# Editing a minibinder against an SseB N-terminal domain-containing protein

The target is an SseB protein N-terminal domain-containing protein, possibly a single domain of it.

Target sequence: MTETPETNHPEWCVPPLCDAEVPALPALGGAHRGEPRRLVLALSDGDAMLVVAQLQQPAGEASPQLAVQVAGGRLVLVPVDQVQMMVDHLAPLLGLTLTAAA

Starting binder: SIQFSESVRAFFNDPLGLPIDEETIRAIAREFARALSLDELRELIRWLGRKERELRELAESYRSPEEKQGLRNLADNKRRLREELVRYARERQ

Backbone model:
């Protein structure tokens, strides 16, 4: 009688962090969640700024978003294709050439 | 359709395990108690307990003290919310 779990987790999803399967709360907008990346930025004035980034994908959505939080501020959600566009435009400013996978 | 406050969304979206004061935990629990049936509360309580255990186990696999503490803080927040929801579930019996 027991059925297998129905939720397909993206490969980047970290199950302990995932709340895509929060019971009885589809209106909460649960999401698959990846490993958080912590960046401690040394600013020109000598201050430090913590930036945290994490892939998230709301349950039932086809595309992931990048969640970004700066110094404990508001969490900002940016669709991954917009993040990719930003990286593509910023990398040349630094003389970087990004290598596409495969 | 039910809308949850920014505090509820921040609770689930927090990638760092930031400190959450007791008043905020209680407010989040009140929102759930208002929106959910008793059976739904019991399911959420079980889910939070499982997530707490999973987060603590995940923290053991990390080497960085900061990352370990962040995961343990996330687990603590799940436990604290669970404890408040248990109180509401008992009151409704």
């Amino acid at each position: 009688m027991t059925e297998t779990p129905e939720t397909n987790h993206p490969e980047w999803c970290v199950p302990p962090l995932c709340d895509a399967e929060v019971p009885a709360l589809p209106a909460l907008g649960g999401a698959h969640r990846g490993e958080p990346r912590r960046l401690v930025l040394a600013l020109s004035d000598g201050d430090a700024m913590l930036v945290v980034a994490q892939l998230q994908q709301p349950a039932g959505e086809a595309s992931p978003q990048l969640a970004v939080q700066v110094a404990g501020g508001r969490l900002v959600l940016v669709p991954v294709d917009q993040v990719q566009m930003m990286v593509d435009h910023l990398a040349p400013l630094l003389g970087l050439t990004l290598t596409a996978a495969a | 359709s039910i809308q949850f406050s920014e505090s509820v969304r921040a609770f689930f979206n927090d990638p760092l395990g930031l400190p959450i004061d007791e008043e905020t935990i209680r407010a989040i629990a009140r929102e759930f108690a208002r929106a959910l049936s008793l059976d739904e509360l019991r399911e959420l309580i079980r889910w939070l307990g499982r997530k707490e255990r999973e987060l603590r186990e995940l923290a053991e696999s990390y080497r960085s003290p900061e990352e370990k503490q962040g995961l343990r803080n996330l687990a603590d927040n799940k436990r604290r919310l669970r404890e408040e929801l248990v109180r509401y579930a008992r009151e409704r019996q």

Every structure and binding effect described here is predicted by computation, not measured.

## Helix contacts around target A27, P16 and L17

Each mutant is compared with the template, the best design so far, initially the starting binder. What does I2S do in binder helix 1?

Prediction: The calculation is indifferent, and the template stays. Isoleucine and serine both only graze target A27, so the hydrophobic side chain probably contributes little.

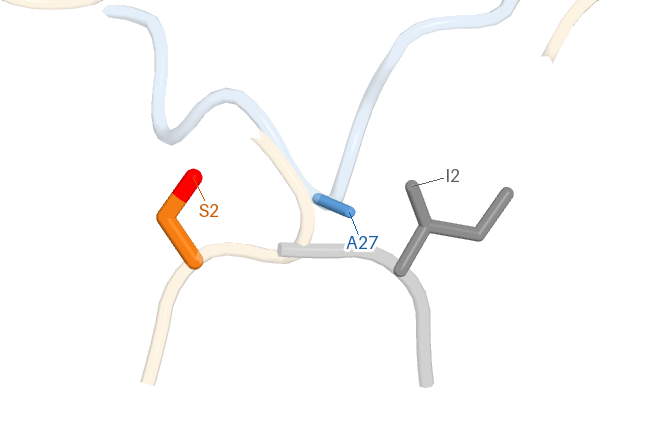
I2S near target A27, old binder overlaid on the new pose, with the old side chain gray, the new orange and target residues blue. In every panel, a dashed line is a polar contact in that particular model; the discussion ignores those that don't recur across predictions.

Does L55V, in helix 3, make a difference?

Prediction: It is neither favored nor disfavored, and is not kept. The shorter valine still rests against target P16, while binder L58 gains contacts with target V14 and L17 without evident benefit.

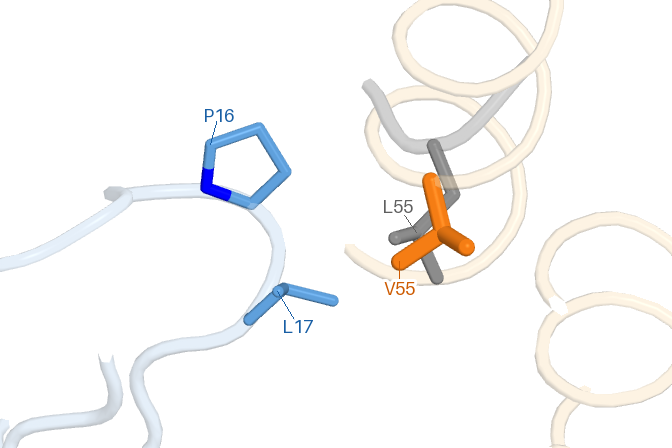
L55V beside target P16 and L17.

What about L74I in helix 4?

Prediction: The mutant ties with the template, which stays. Leucine brushes target L17, and isoleucine brushes R33 as well. Changes elsewhere, including a new salt bridge from binder K78 to target D19 and a lost contact between binder P15 and target V52, bring no net gain.

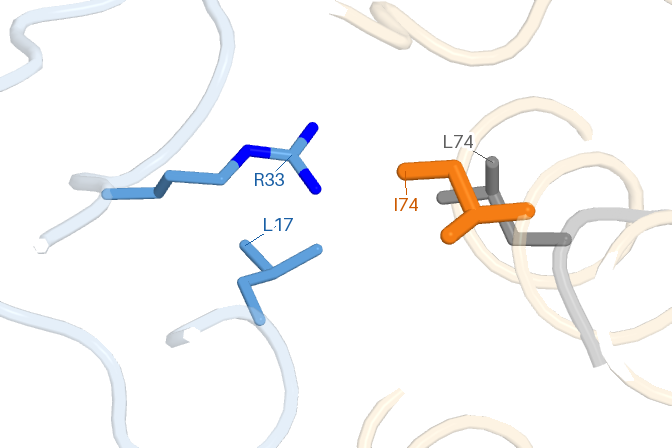
L74I beside target L17 and R33.

## The target stretch from P15 to L28

How does F12Y+L58I fare, with edits in helices 1 and 3?

Prediction: The pair is disfavored by the calculation and dropped. Tyrosine keeps phenylalanine's contacts with target D19 and L28, adding V22 and a backbone hydrogen bond to R33. Isoleucine, like leucine, meets target P16. Binder P15 loses target V52, but the contacts offer no clear explanation.

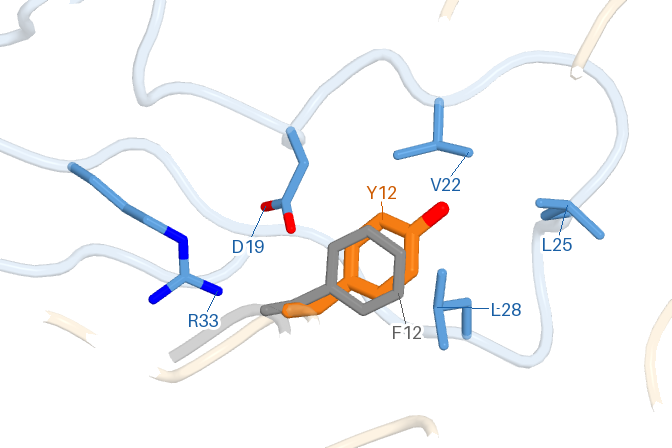
F12Y among target D19, V22, L25, L28 and R33.

What follows from F32D+E43Y+K51L, in helices 2 and 3?

Prediction: This mutant is strongly disfavored and discarded, with no reliable placement on the target. In the template, F32 lies against target L25, E43 meets target P23, and K51 hydrogen-bonds to the target backbone at P15 and C18. Aspartate would put charge beside a hydrophobic residue, and leucine's side chain cannot donate hydrogen bonds. Either could hurt, but no edit is isolated.

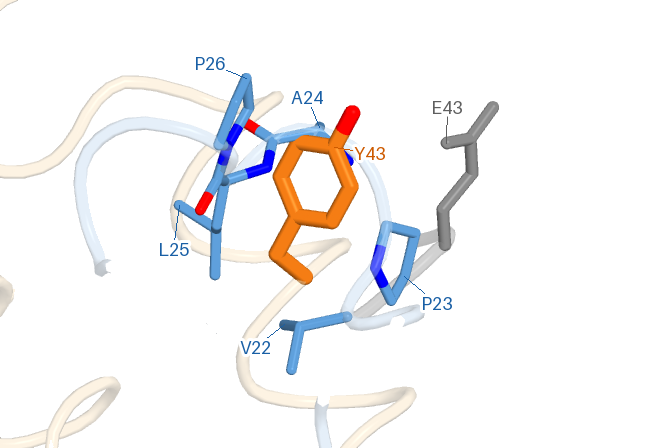
E43Y, laid onto the template's pose, beside target V22 through P26.

How does helix 3 respond to E43I+W47M+L58F?

Prediction: The calculation disfavors it, so the template stays. Position 43 loses target P23. Tryptophan spans target D19, V22 and P23, whereas methionine reaches only V22. Phenylalanine keeps target P16 and adds V14. Reduced coverage of the target loop around P23 plausibly outweighs that gain.

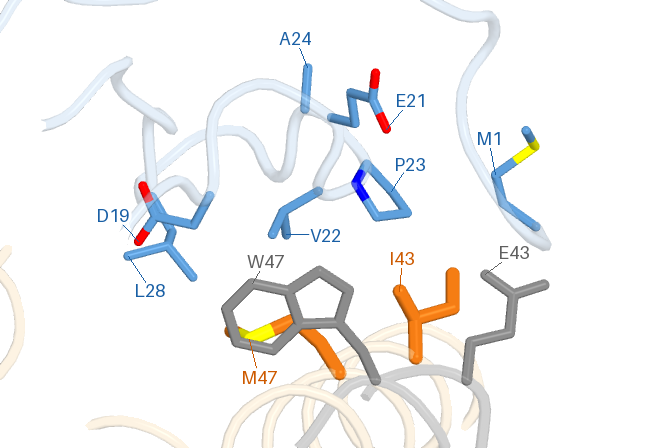
W47M and E43I near target D19, E21, V22, P23 and A24.

## Binder helix 1 and the following loop

What happens with P15K in the binder's loop?

Prediction: Lysine is disfavored by the calculation, and proline stays. Proline sits against target V52; lysine instead meets target Q54 and brings its positive charge near R33. Repulsion is a likely cause, perhaps along with the loss of proline's rigidity.

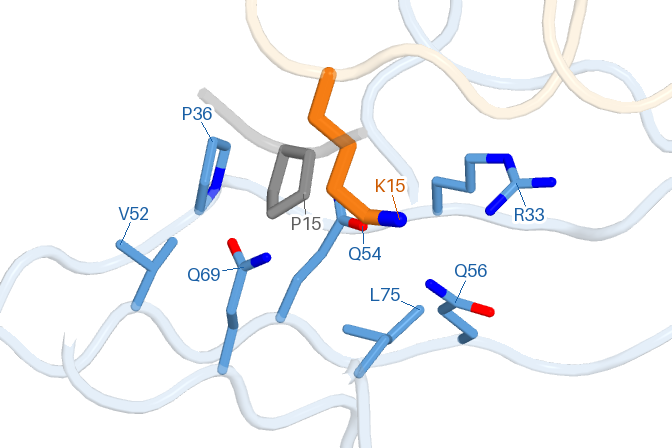
P15K near target R33, V52 and Q54.

Where does F12L+E54Q+Y62Q stand?

Prediction: It is disfavored and set aside. Leucine keeps target L28 but loses D19. In helix 3, Q54 preserves the binder's contact with target P16, while loop position 62 loses a faint contact with target E35. Removing the ring at 12 may matter, though the edits cannot be separated.

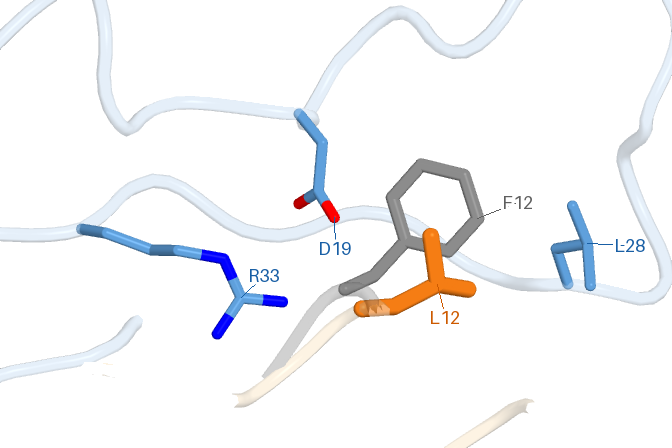
F12L beside target D19, L28 and R33.

Does V8Q in helix 1 change anything?

Prediction: The calculation has no preference, so valine stays. It only skims target L28, and glutamine finds no lasting partner, so there is apparently little to lose.

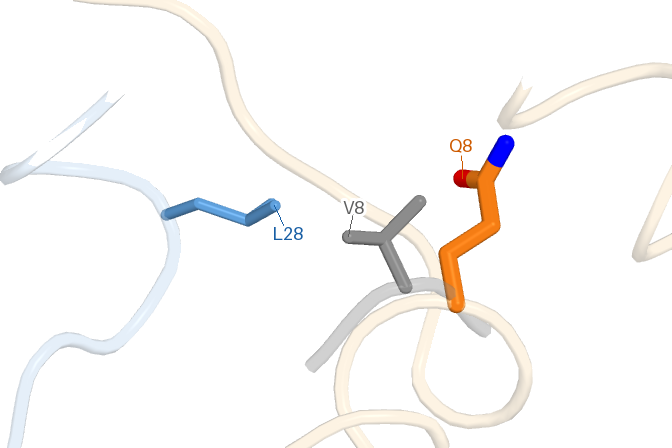
V8Q near target L28.

## The margins near target L17 and Q69

What does L71A do in helix 4?

Prediction: Alanine is favored by the calculation and enters the template. Leucine only grazes target L17, and alanine makes no persistent contact, but binder L58 now reaches target V14 and L17. Removing bulk may let helix 3 settle closer. The same contacts appear with the neutral L55V, however, so they are at best a partial explanation.

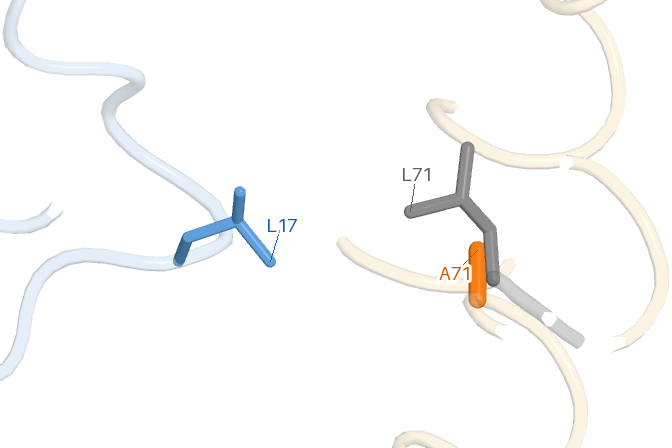
L71A near target L17.

And the binder loop edits D14N+L18K+D21P?

Prediction: The calculation favors the set, and all three carry forward. Positions 14 and 21 have no consistent target contact before or after, and 18 only brushes target Q69 either way. Binder N13 gains a hydrogen bond to target Q56, while other nearby contacts disappear. The benefit may be indirect, through loop shape or reduced negative charge facing an acidic target.

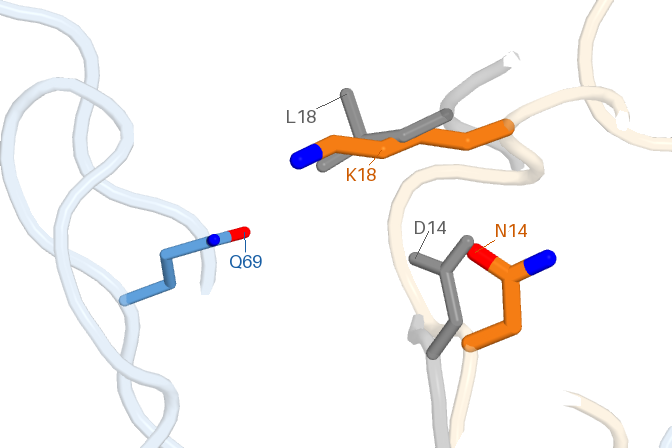
L18K and D14N with target Q69.

## Contacts around target P16, L25 and L75

How does R46K+E54L+L55V, all in helix 3, compare?

Prediction: It comes out level and is not adopted. Neither residue at 46 engages the target, and positions 54 and 55 both stay against target P16. That proline seems to accept varied neighbors.

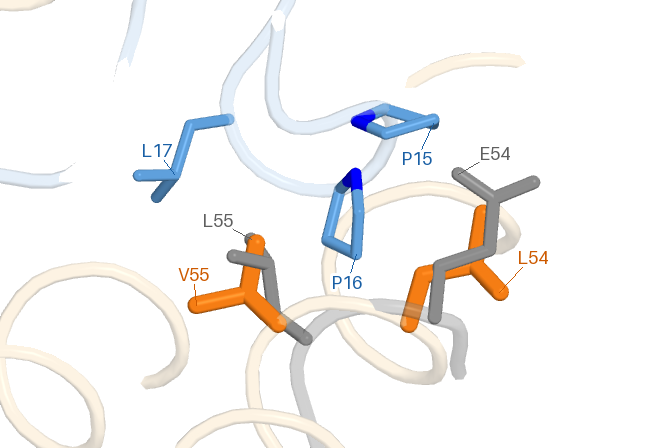
E54L and L55V beside target P15, P16 and L17.

What comes of F12L+L36S+L55A?

Prediction: These smaller side chains are disfavored by the calculation, and none is kept. Leucine at 12 again loses target D19, serine at loop position 36 scarcely reaches target L25, and alanine only skims target P16. Thinner packing across these sites is the likely cost.

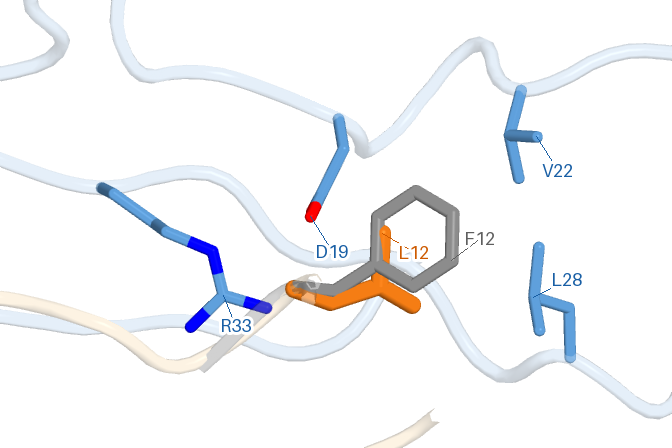
F12L with target D19, V22, L28 and R33.

What is the effect of F4Q+R9F in helix 1?

Prediction: Favored by the calculation, this mutant becomes the template. Glutamine gives up F4's contacts with target L25 and A27, while F9 lies against target L75 and L77, where arginine had no stable contact. Binder V8 also settles against target L28, and binder P15 regains target V52. An aromatic ring suits the two leucines and may explain the gain, though neither edit is tested alone.

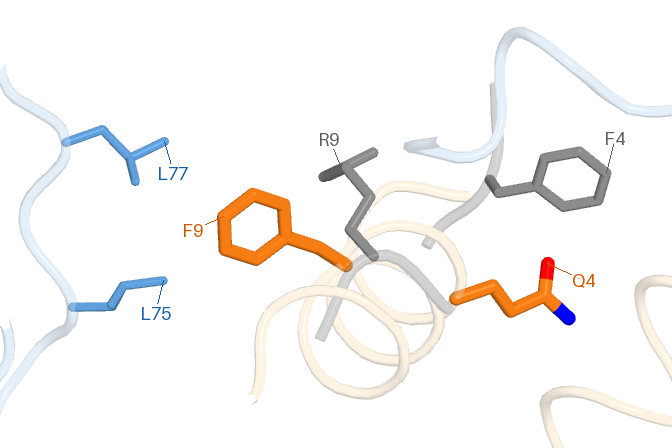
F4Q and R9F with target L75 and L77, old binder overlaid on the new pose.

## Binder loops and helix 3

How does G17A+L36A+L58Y fare?

Prediction: The calculation disfavors it, and the template holds. Position 17 engages the target with neither residue. Alanine at 36 loses leucine's contacts with target A24 and L25. Tyrosine keeps target V14, P16 and L17 and adds a hydrogen bond to E35, but binder N13 loses target Q56 and L75. As with L36S, shrinking position 36 is a plausible cost.

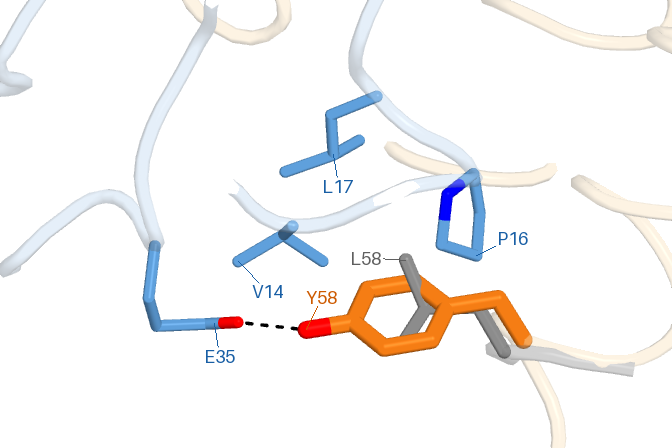
L58Y among target V14, P16, L17 and E35.

What about N13V+L55F+Y62M?

Prediction: The mutant is heavily disfavored and dropped, yielding no trustworthy complex. In the template, N13 hydrogen-bonds to target R33 and Q56, Y62 hydrogen-bonds to target E35, and L55 meets target P16. Valine and methionine cannot replace those polar side chains, and phenylalanine might crowd the proline, but each edit's share is unknown.

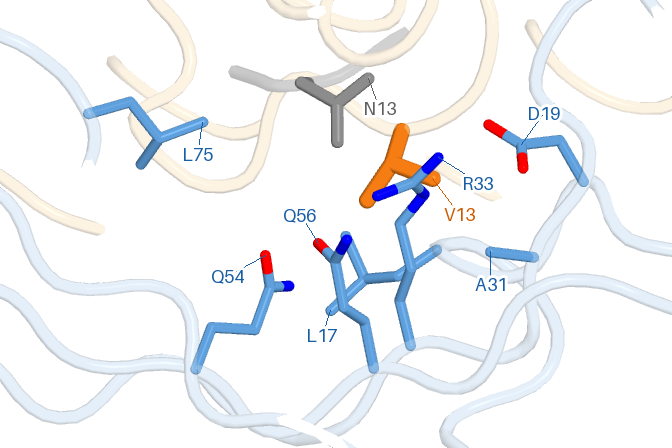
N13V, laid onto the template's pose, near target R33, Q54, Q56 and L75.

What does E43H+L55E do in helix 3?

Prediction: The result is a draw, leaving the template unchanged. Where glutamate rests on target P23, histidine hydrogen-bonds to the backbone of P23 and A24. Meanwhile position 55 nearly loses target P16, and binder F9 loses target L77. Gains and losses may cancel.

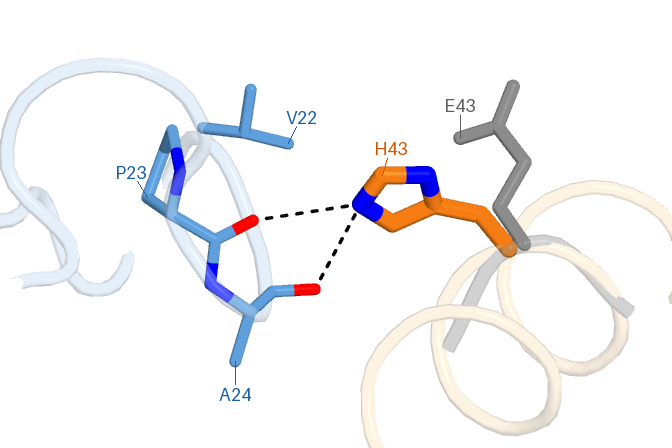
E43H beside target V22, P23 and A24, old binder overlaid on the new pose.

## The whole interface

The best design carries F4Q+R9F+D14N+L18K+D21P+L71A. The calculation strongly favors it over the start and models its interface with confidence.

Final binder: SIQQSESVFAFFNNPLGKPIPEETIRAIAREFARALSLDELRELIRWLGRKERELRELAESYRSPEEKQGARNLADNKRRLREELVRYARERQ

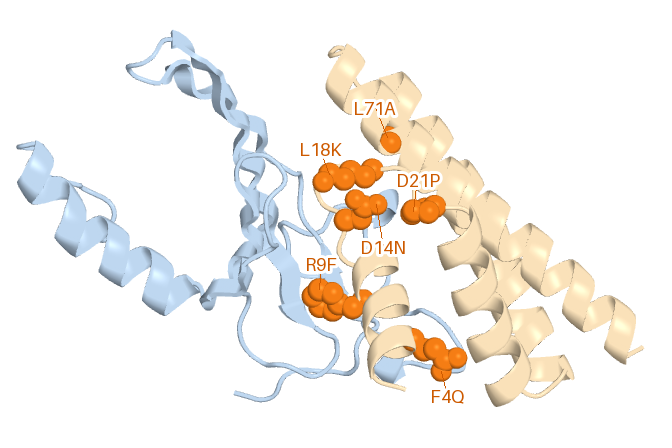
The final complex, target pale blue and binder pale orange, with side chains that differ from the start as orange spheres.

The predictions favor broad hydrophobic coverage. Aromatic binder residues supply much of it: F9 on target L75 and L77, F12 on D19 and L28, F32 on L25 and L28, and W47 along the loop from D19 to P23. Binder L36 covers target A24 and L25, and binder L58 covers target V14, P16 and L17.

The favored design also keeps hydrogen-bonding side chains: binder N13 for target R33 and Q56, K51 for the target backbone at P15 and C18, and Y62 for target E35. Most of this evidence comes from combined edits, so individual roles are inferred.

Single edits support alanine over leucine at binder position 71, and proline over lysine at 15, near target R33. Binder positions 2, 8, 54, 55 and 74 tolerate some change. The predictions argue against shrinking the binder's F12, L36 or W47, putting an acid at 32, or replacing its hydrogen-bonding side chains with nonpolar ones.